Interviewer: The target is a bacterial transcriptional regulator of the MecI family.

Its sequence is: MSTPNLPGGDLELAALGALWELGPASAREVHQRIGDPRGLVYTTTAKVLDRLHEKGLVSRRREGKAFVYRAAASREAIGKERARDVVRRLLGDEPRPAMAALIDAVETVDATLLDELGRLVAQKRERKENP

The starting minibinder is: SEAERRARLERVRDLIYALLYQSYYGAVDSGEFAGLSDEEFDRRFAERLQANPEYRRLMAERAALQ

A model of the two together, with the target as the first chain:
Amino acid sequence: MSTPNLPGGDLELAALGALWELGPASAREVHQRIGDPRGLVYTTTAKVLDRLHEKGLVSRRREGKAFVYRAAASREAIGKERARDVVRRLLGDEPRPAMAALIDAVETVDATLLDELGRLVAQKRERKENP
Amino acid sequence: SEAERRARLERVRDLIYALLYQSYYGAVDSGEFAGLSDEEFDRRFAERLQANPEYRRLMAERAALQ
């Protein structure tokens, strides 16, 4: 099973988030949004954007004296893949026993979440039967 | 005036970013960063900037305007 590339940490996710909000942007503009408030140097932001580009999560083109970056993955697609990755790690290689433990944990946090979980499962099954 | 000071500060910041862009991608294109850890990269890049008189002049001008 192949997992799509994901941002490697909080800073890469923040840079991608900046591009979702700004649209096409230079490394300077991303740095002003996420680097300056964090006290980071410019090269940290430049390296983060280059790593995202290597992963195919952003595209870039030269415009004049600078690259302009654009998100190549949507917020929704990344959110979906992060959620799947979290669930996969929790379930591990033996998902059925881990699923029972997950349900117990959800009930411990808030018992009313079990009703919501039941509703979401039913909703998901209905969509598969009625595509 | 305060507006003039802010405008000059922004122009100096623009020049600093342009220099950082040119320096970073110049080093990348030359292969200077091949195989370096992030820590060694940052150290060498900072040394390169501190050796650059235009960088030092712009940083001093920024400090005077802040």

All structures and binding effects here are computed, not measured.

Can the binder's Leu20Trp variant out-bind the starting design?

Designer: No, it is predicted to fall short. Neither version settles into a reliable position on the target, so no contacts explain this first-helix mutation. The start remains the incumbent.

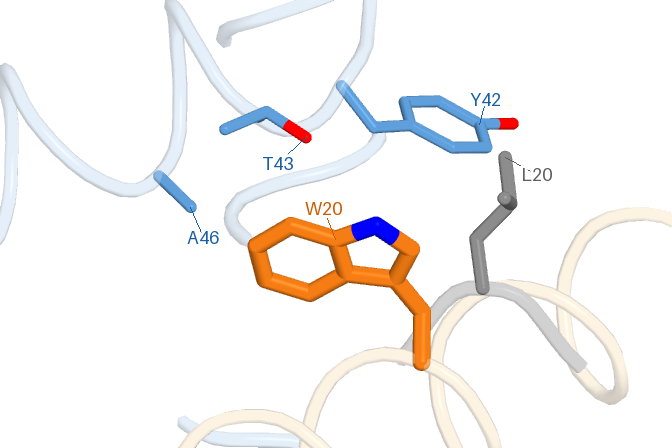
Leu20Trp, with the old side chain gray, the new one orange, and target Tyr42, Thr43 and Ala46 blue. Here and below, any dashes link polar atoms that lie close in one sampled model; the text follows the consensus of the predictions, so the two can differ.

Interviewer: Does Asp14Trp, on the same helix, make this a better binder?

Designer: No, a worse one in the predictions. An acid becomes a bulky aromatic, but with neither design reliably placed, the cause is unclear. Asp14 stays.

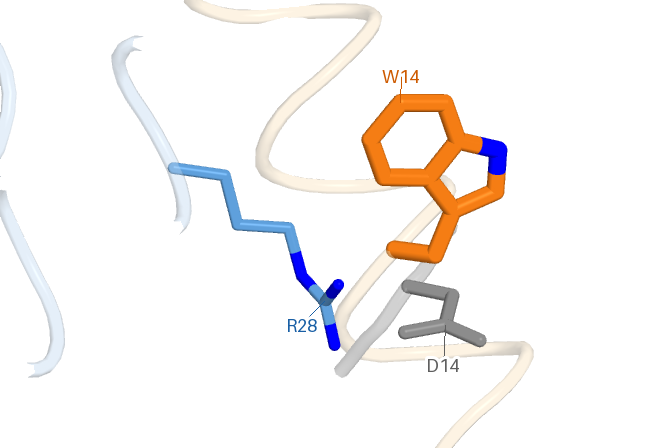
Asp14Trp with target Arg28.

Interviewer: Would Arg13Ile make the binder better?

Designer: Probably, yes, and it becomes the incumbent. The binder now has a credible modelled position, with Ile13 just grazing target Arg28. So light a contact suggests the benefit comes from removing a positive charge near another.

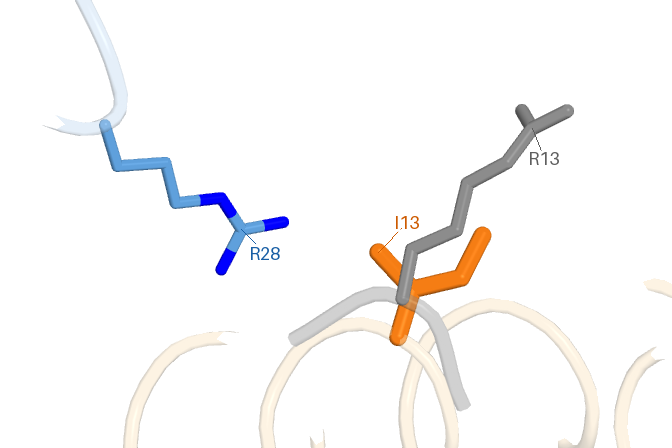
Arg13Ile with target Arg28.

Interviewer: Can a variant with Asp14Pro, Tyr17Lys, Asp38Gly and Phe41Gly out-bind the incumbent?

Designer: No, predicted binding falls far short, and the placement becomes uncertain. In the incumbent, Asp14 forms a salt bridge with target Arg28, while Tyr17 rests against target Arg28, His31 and Tyr42. On the binder's second helix, Asp38 pairs with target Lys47 and Arg51, and Phe41 lies against target Thr43 and Lys47. Proline and glycine also tend to destabilize helices, so any of these mutations could contribute.

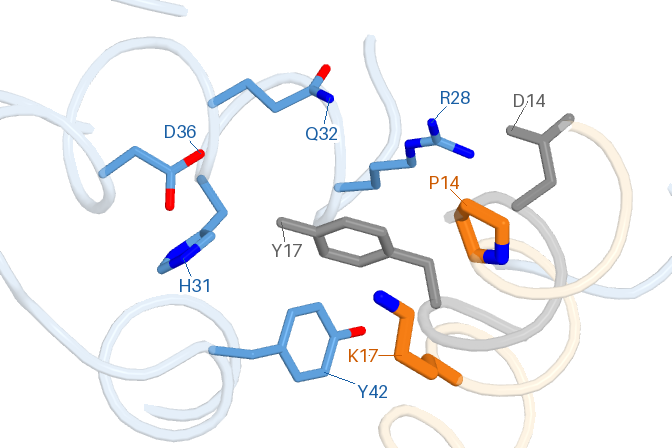
Tyr17Lys and Asp14Pro overlaid on the earlier pose, with target Arg28, His31 and Tyr42.

Interviewer: Does Leu20Phe make it a better binder?

Designer: No, a worse one, as modelled. Leu20 sits against target Tyr42, whereas the phenylalanine variant has no dependable placement. The contacts don't reveal why, and leucine stays.

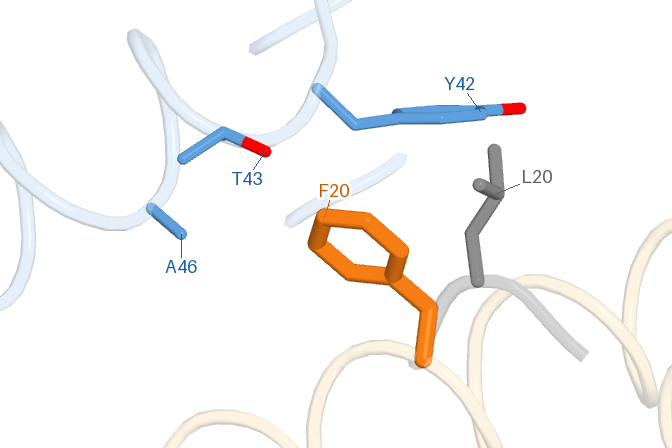
Leu20Phe with target Tyr42, Thr43 and Ala46.

Interviewer: Would Tyr25Arg improve the binder?

Designer: Probably, yes; the prediction is better, so it carries forward. On the first helix, Tyr25 hydrogen-bonds to target Asp50 and Tyr69 and leans on Asp50 and Phe67. Arginine instead makes a salt bridge with Asp50, which seems to outweigh having target Arg60's positive charge nearby.

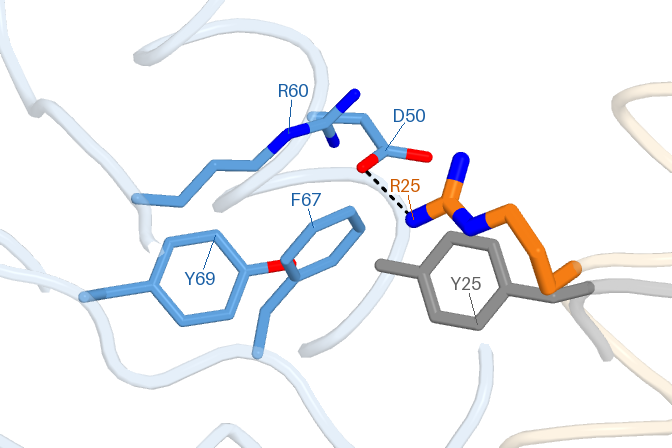
Tyr25Arg with target Asp50, Arg60, Phe67 and Tyr69.

Interviewer: Can Tyr24Phe, Arg25Asn, Asp38Ala and Phe41Tyr together beat the incumbent?

Designer: No, the variant is predicted to fall far short, with no clear binding position. Binder Tyr24 lies across target Thr43, Ala46, Lys47 and Asp50, and hydrogen-bonds to Asp50. Phenylalanine lacks the hydroxyl for that bond. Binder positions 25 and 38 also lose the charges that pair with target Asp50 and Lys47, and ring 41 gains a hydroxyl. Lost polar contacts are a plausible cause, though none is isolated.

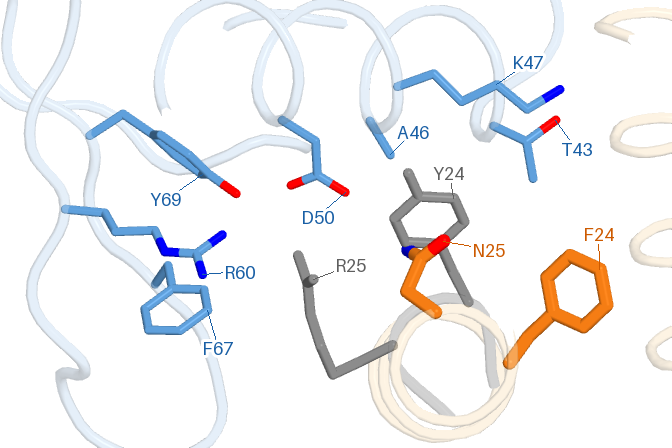
Tyr24Phe and Arg25Asn overlaid on the earlier pose, with target Thr43, Lys47, Asp50 and Phe67.

Interviewer: Does combining Gln22Glu, Arg25Met, Val28Leu and Asp38Asn make a better binder?

Designer: No, a far worse one by computation, and it cannot be placed reliably. In the incumbent, Gln22 hydrogen-bonds to the backbone of target Lys65, and Val28 brushes target Asp50. Methionine and asparagine roughly preserve size at 25 and 38 but cannot form salt bridges, which may explain part of the loss.

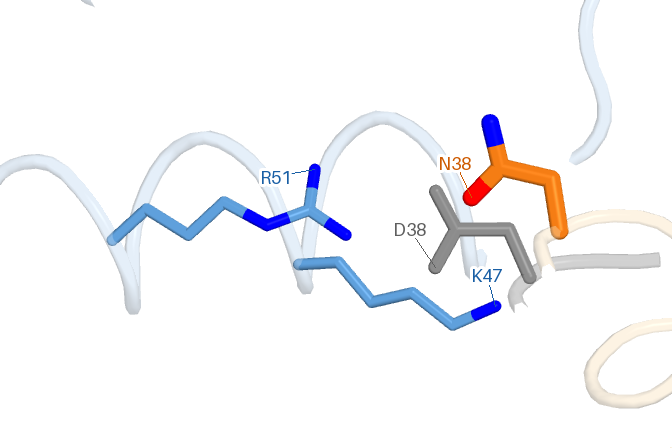
Asp38Asn overlaid on the earlier pose, with target Lys47 and Arg51.

Interviewer: Would Ile13Tyr, Asp14Leu, Tyr21Lys and Arg25Tyr make the binder better?

Designer: Probably not; it looks far worse, with no convincing modelled fit. The charges that pair with target Arg28 and Asp50 are gone, and position 13 grows bulkier. Binder Tyr21, which rests on target Lys65, Ala66 and Phe67, becomes a lysine that Lys65 may repel. The incumbent stands.

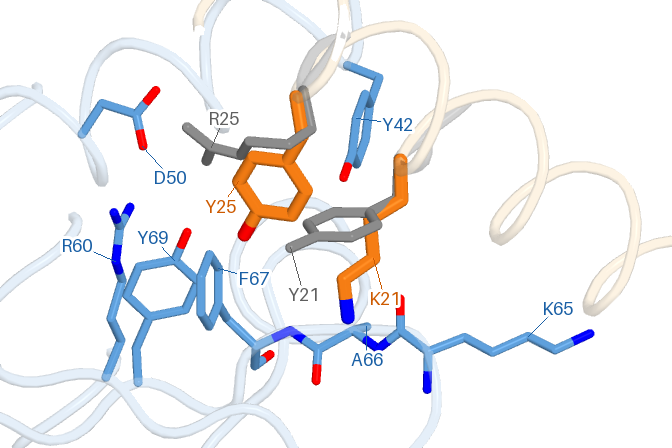
Tyr21Lys and Arg25Tyr overlaid on the earlier pose, with target Asp50, Lys65, Ala66 and Phe67.

Interviewer: Can the Phe41Gln variant out-bind the incumbent?

Designer: No, it falls short in the predictions. The phenylalanine ring covers target Thr43 and Lys47, and with glutamine the binder's position becomes uncertain. A flexible polar group probably cannot replace that nonpolar surface.

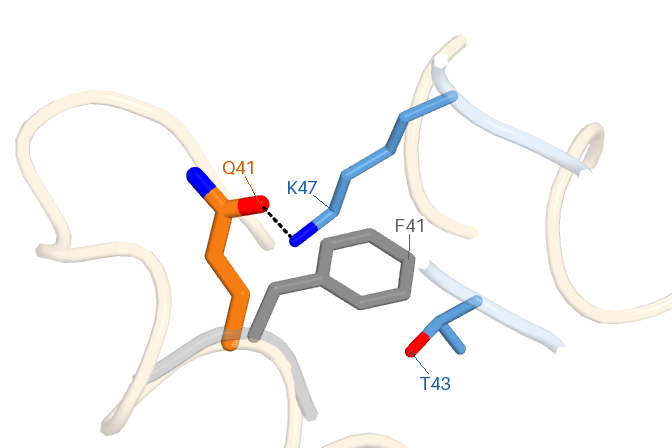
Phe41Gln with target Thr43 and Lys47.

Interviewer: Does Phe41Tyr make it a better binder?

Designer: No, it is expected to be a worse one. Tyrosine keeps the contact with target Lys47 but loses Thr43. The site apparently prefers a ring without a polar tip, so Phe41 stays.

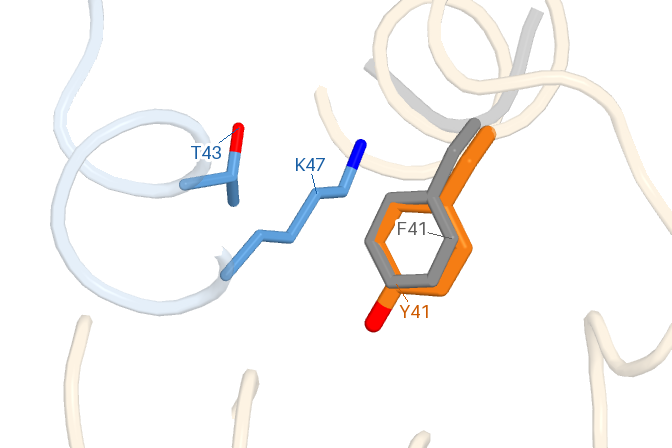
Phe41Tyr with target Thr43 and Lys47.

Interviewer: Would Ile13Val, Asp14Ser, Tyr17Lys and Phe45His help?

Designer: Probably not; the prediction looks far worse, with no settled placement. Beside target Arg28, the binder trims Ile13, loses Asp14's charge, and trades Tyr17's ring for a potentially repelling lysine. Binder Phe45, which touches target Thr43, turns more polar. This round cannot separate those effects.

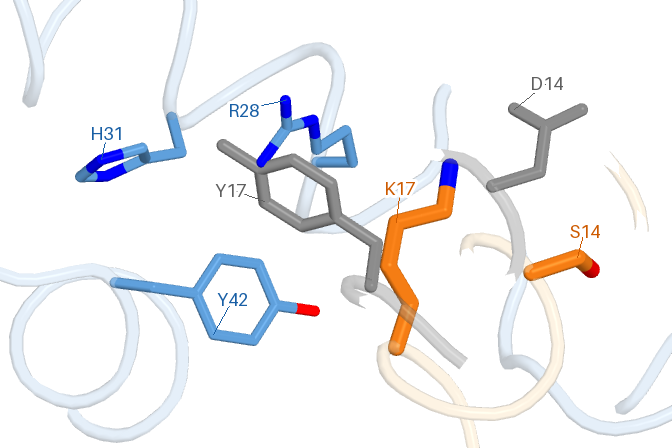
Tyr17Lys and Asp14Ser with target Arg28, His31 and Tyr42.

Interviewer: Can the Tyr21Glu variant out-bind the incumbent?

Designer: Yes, it can, by a large predicted margin, and it takes over. Tyrosine contacts target Lys65, Ala66 and Phe67, while glutamate keeps only Ala66, so packing doesn't explain the gain. A negative charge may suit the surroundings of target Arg62 and Lys65, although no salt bridge appears.

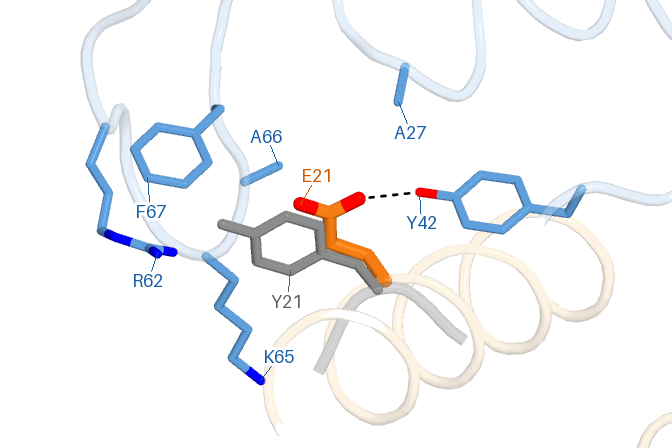
Tyr21Glu with target Tyr42, Arg62, Lys65, Ala66 and Phe67.

Interviewer: Do Ile13Met, Asp14Ser, Arg25Phe and Asp42Ser make a better binder?

Designer: No, a far worse one, as computed. Met13 still skims target Arg28, but Ser14 offers it a hydrogen bond in place of a salt bridge. Phe25 lies against target Arg60 and Phe67, giving up arginine's links to Asp50 and Tyr69. Binder Ser42 keeps a hydrogen bond to target Thr43 but loses the pairing with Lys47. Contacts shift elsewhere too, including a new salt bridge from binder Glu10 to target Arg28, but apparently cannot make up for the lost charge pairs.

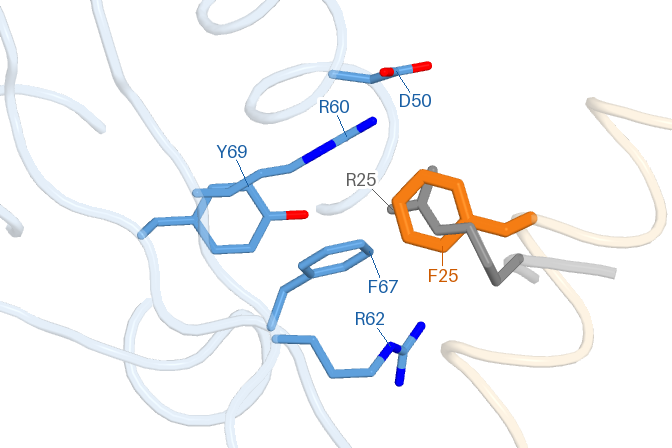
Arg25Phe with target Asp50, Arg60, Phe67 and Tyr69.

Interviewer: Would Asp38Tyr make the binder better?

Designer: Probably not; it looks worse in the model. Tyrosine keeps the backbone hydrogen bond to target Lys47 and rests against that residue, but forfeits the salt bridges to Lys47 and Arg51. Charge seems to matter more than bulk here, and Asp38 stays.

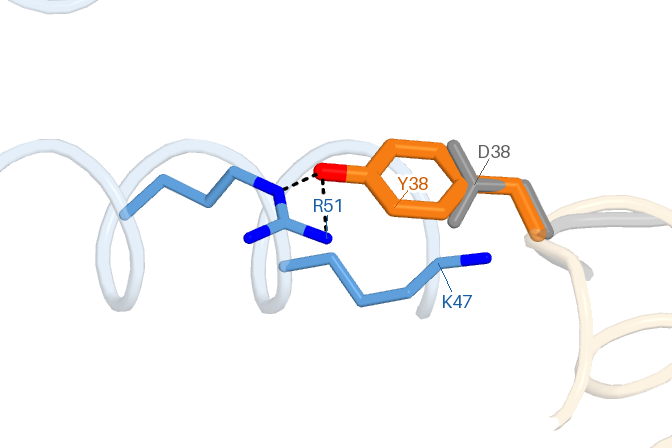
Asp38Tyr with target Lys47 and Arg51.

Interviewer: Can a variant with Ala18Gly, Leu20Trp, Ala27Ile and Leu49Met out-bind the incumbent?

Designer: Yes, it is predicted to, and all four are kept. Trp20 lies against target Tyr42, as leucine does, while the other three positions make no lasting target contact before or after. Leu20Trp alone is unfavorable in the starting design, so either its effect depends on context or its companions supply the gain. The contacts don't settle which.

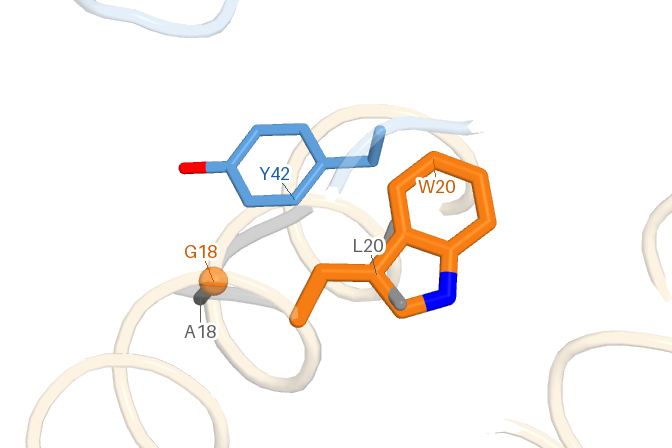
Leu20Trp and Ala18Gly with target Tyr42.

Interviewer: Which design is best overall?

Designer: That one, carrying Arg13Ile, Ala18Gly, Leu20Trp, Tyr21Glu, Tyr25Arg, Ala27Ile and Leu49Met. It is predicted to bind far better than the start, with a confidently modelled interface.

Its sequence is: SEAERRARLERVIDLIYGLWEQSYRGIVDSGEFAGLSDEEFDRRFAERMQANPEYRRLMAERAALQ

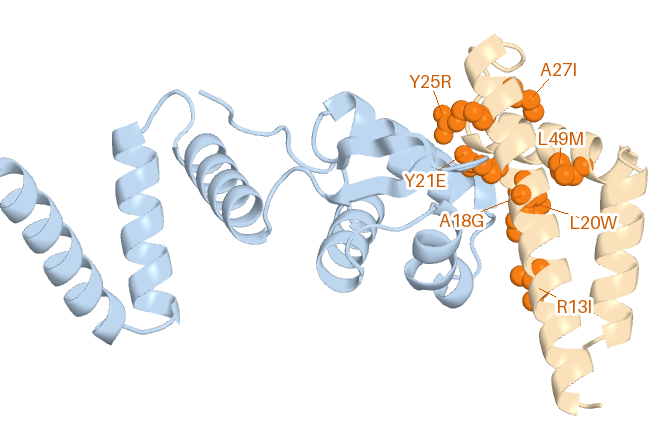
The final complex, with the target pale blue, the binder pale orange, and side chains that differ from the start as orange spheres.

Interviewer: What does this target want from a binder?

Designer: The predictions favor aromatic packing flanked by matched charges. The binder's acids meet the target's bases: Glu10 and Asp14 pair with Arg28, and Asp38 and Asp42 with Lys47. Binder Arg25 supplies the opposite pairing, with target Asp50. Glutamate is favored at binder position 21, where it ends up hydrogen-bonded to target Tyr42, and uncharged isoleucine at 13.

Among the binder's rings, Tyr17 and Trp20 lie against target Tyr42, while Tyr24, Phe41 and Phe45 gather around target Thr43, with Tyr24 also bonding to target Asp50.

The predictions argue against arginine at binder position 13, polar replacements for Phe41, phenylalanine at 20, and trading Asp38's charge for a ring. Every combination that removes several salt bridges fares far worse, though other mutations always accompany those losses.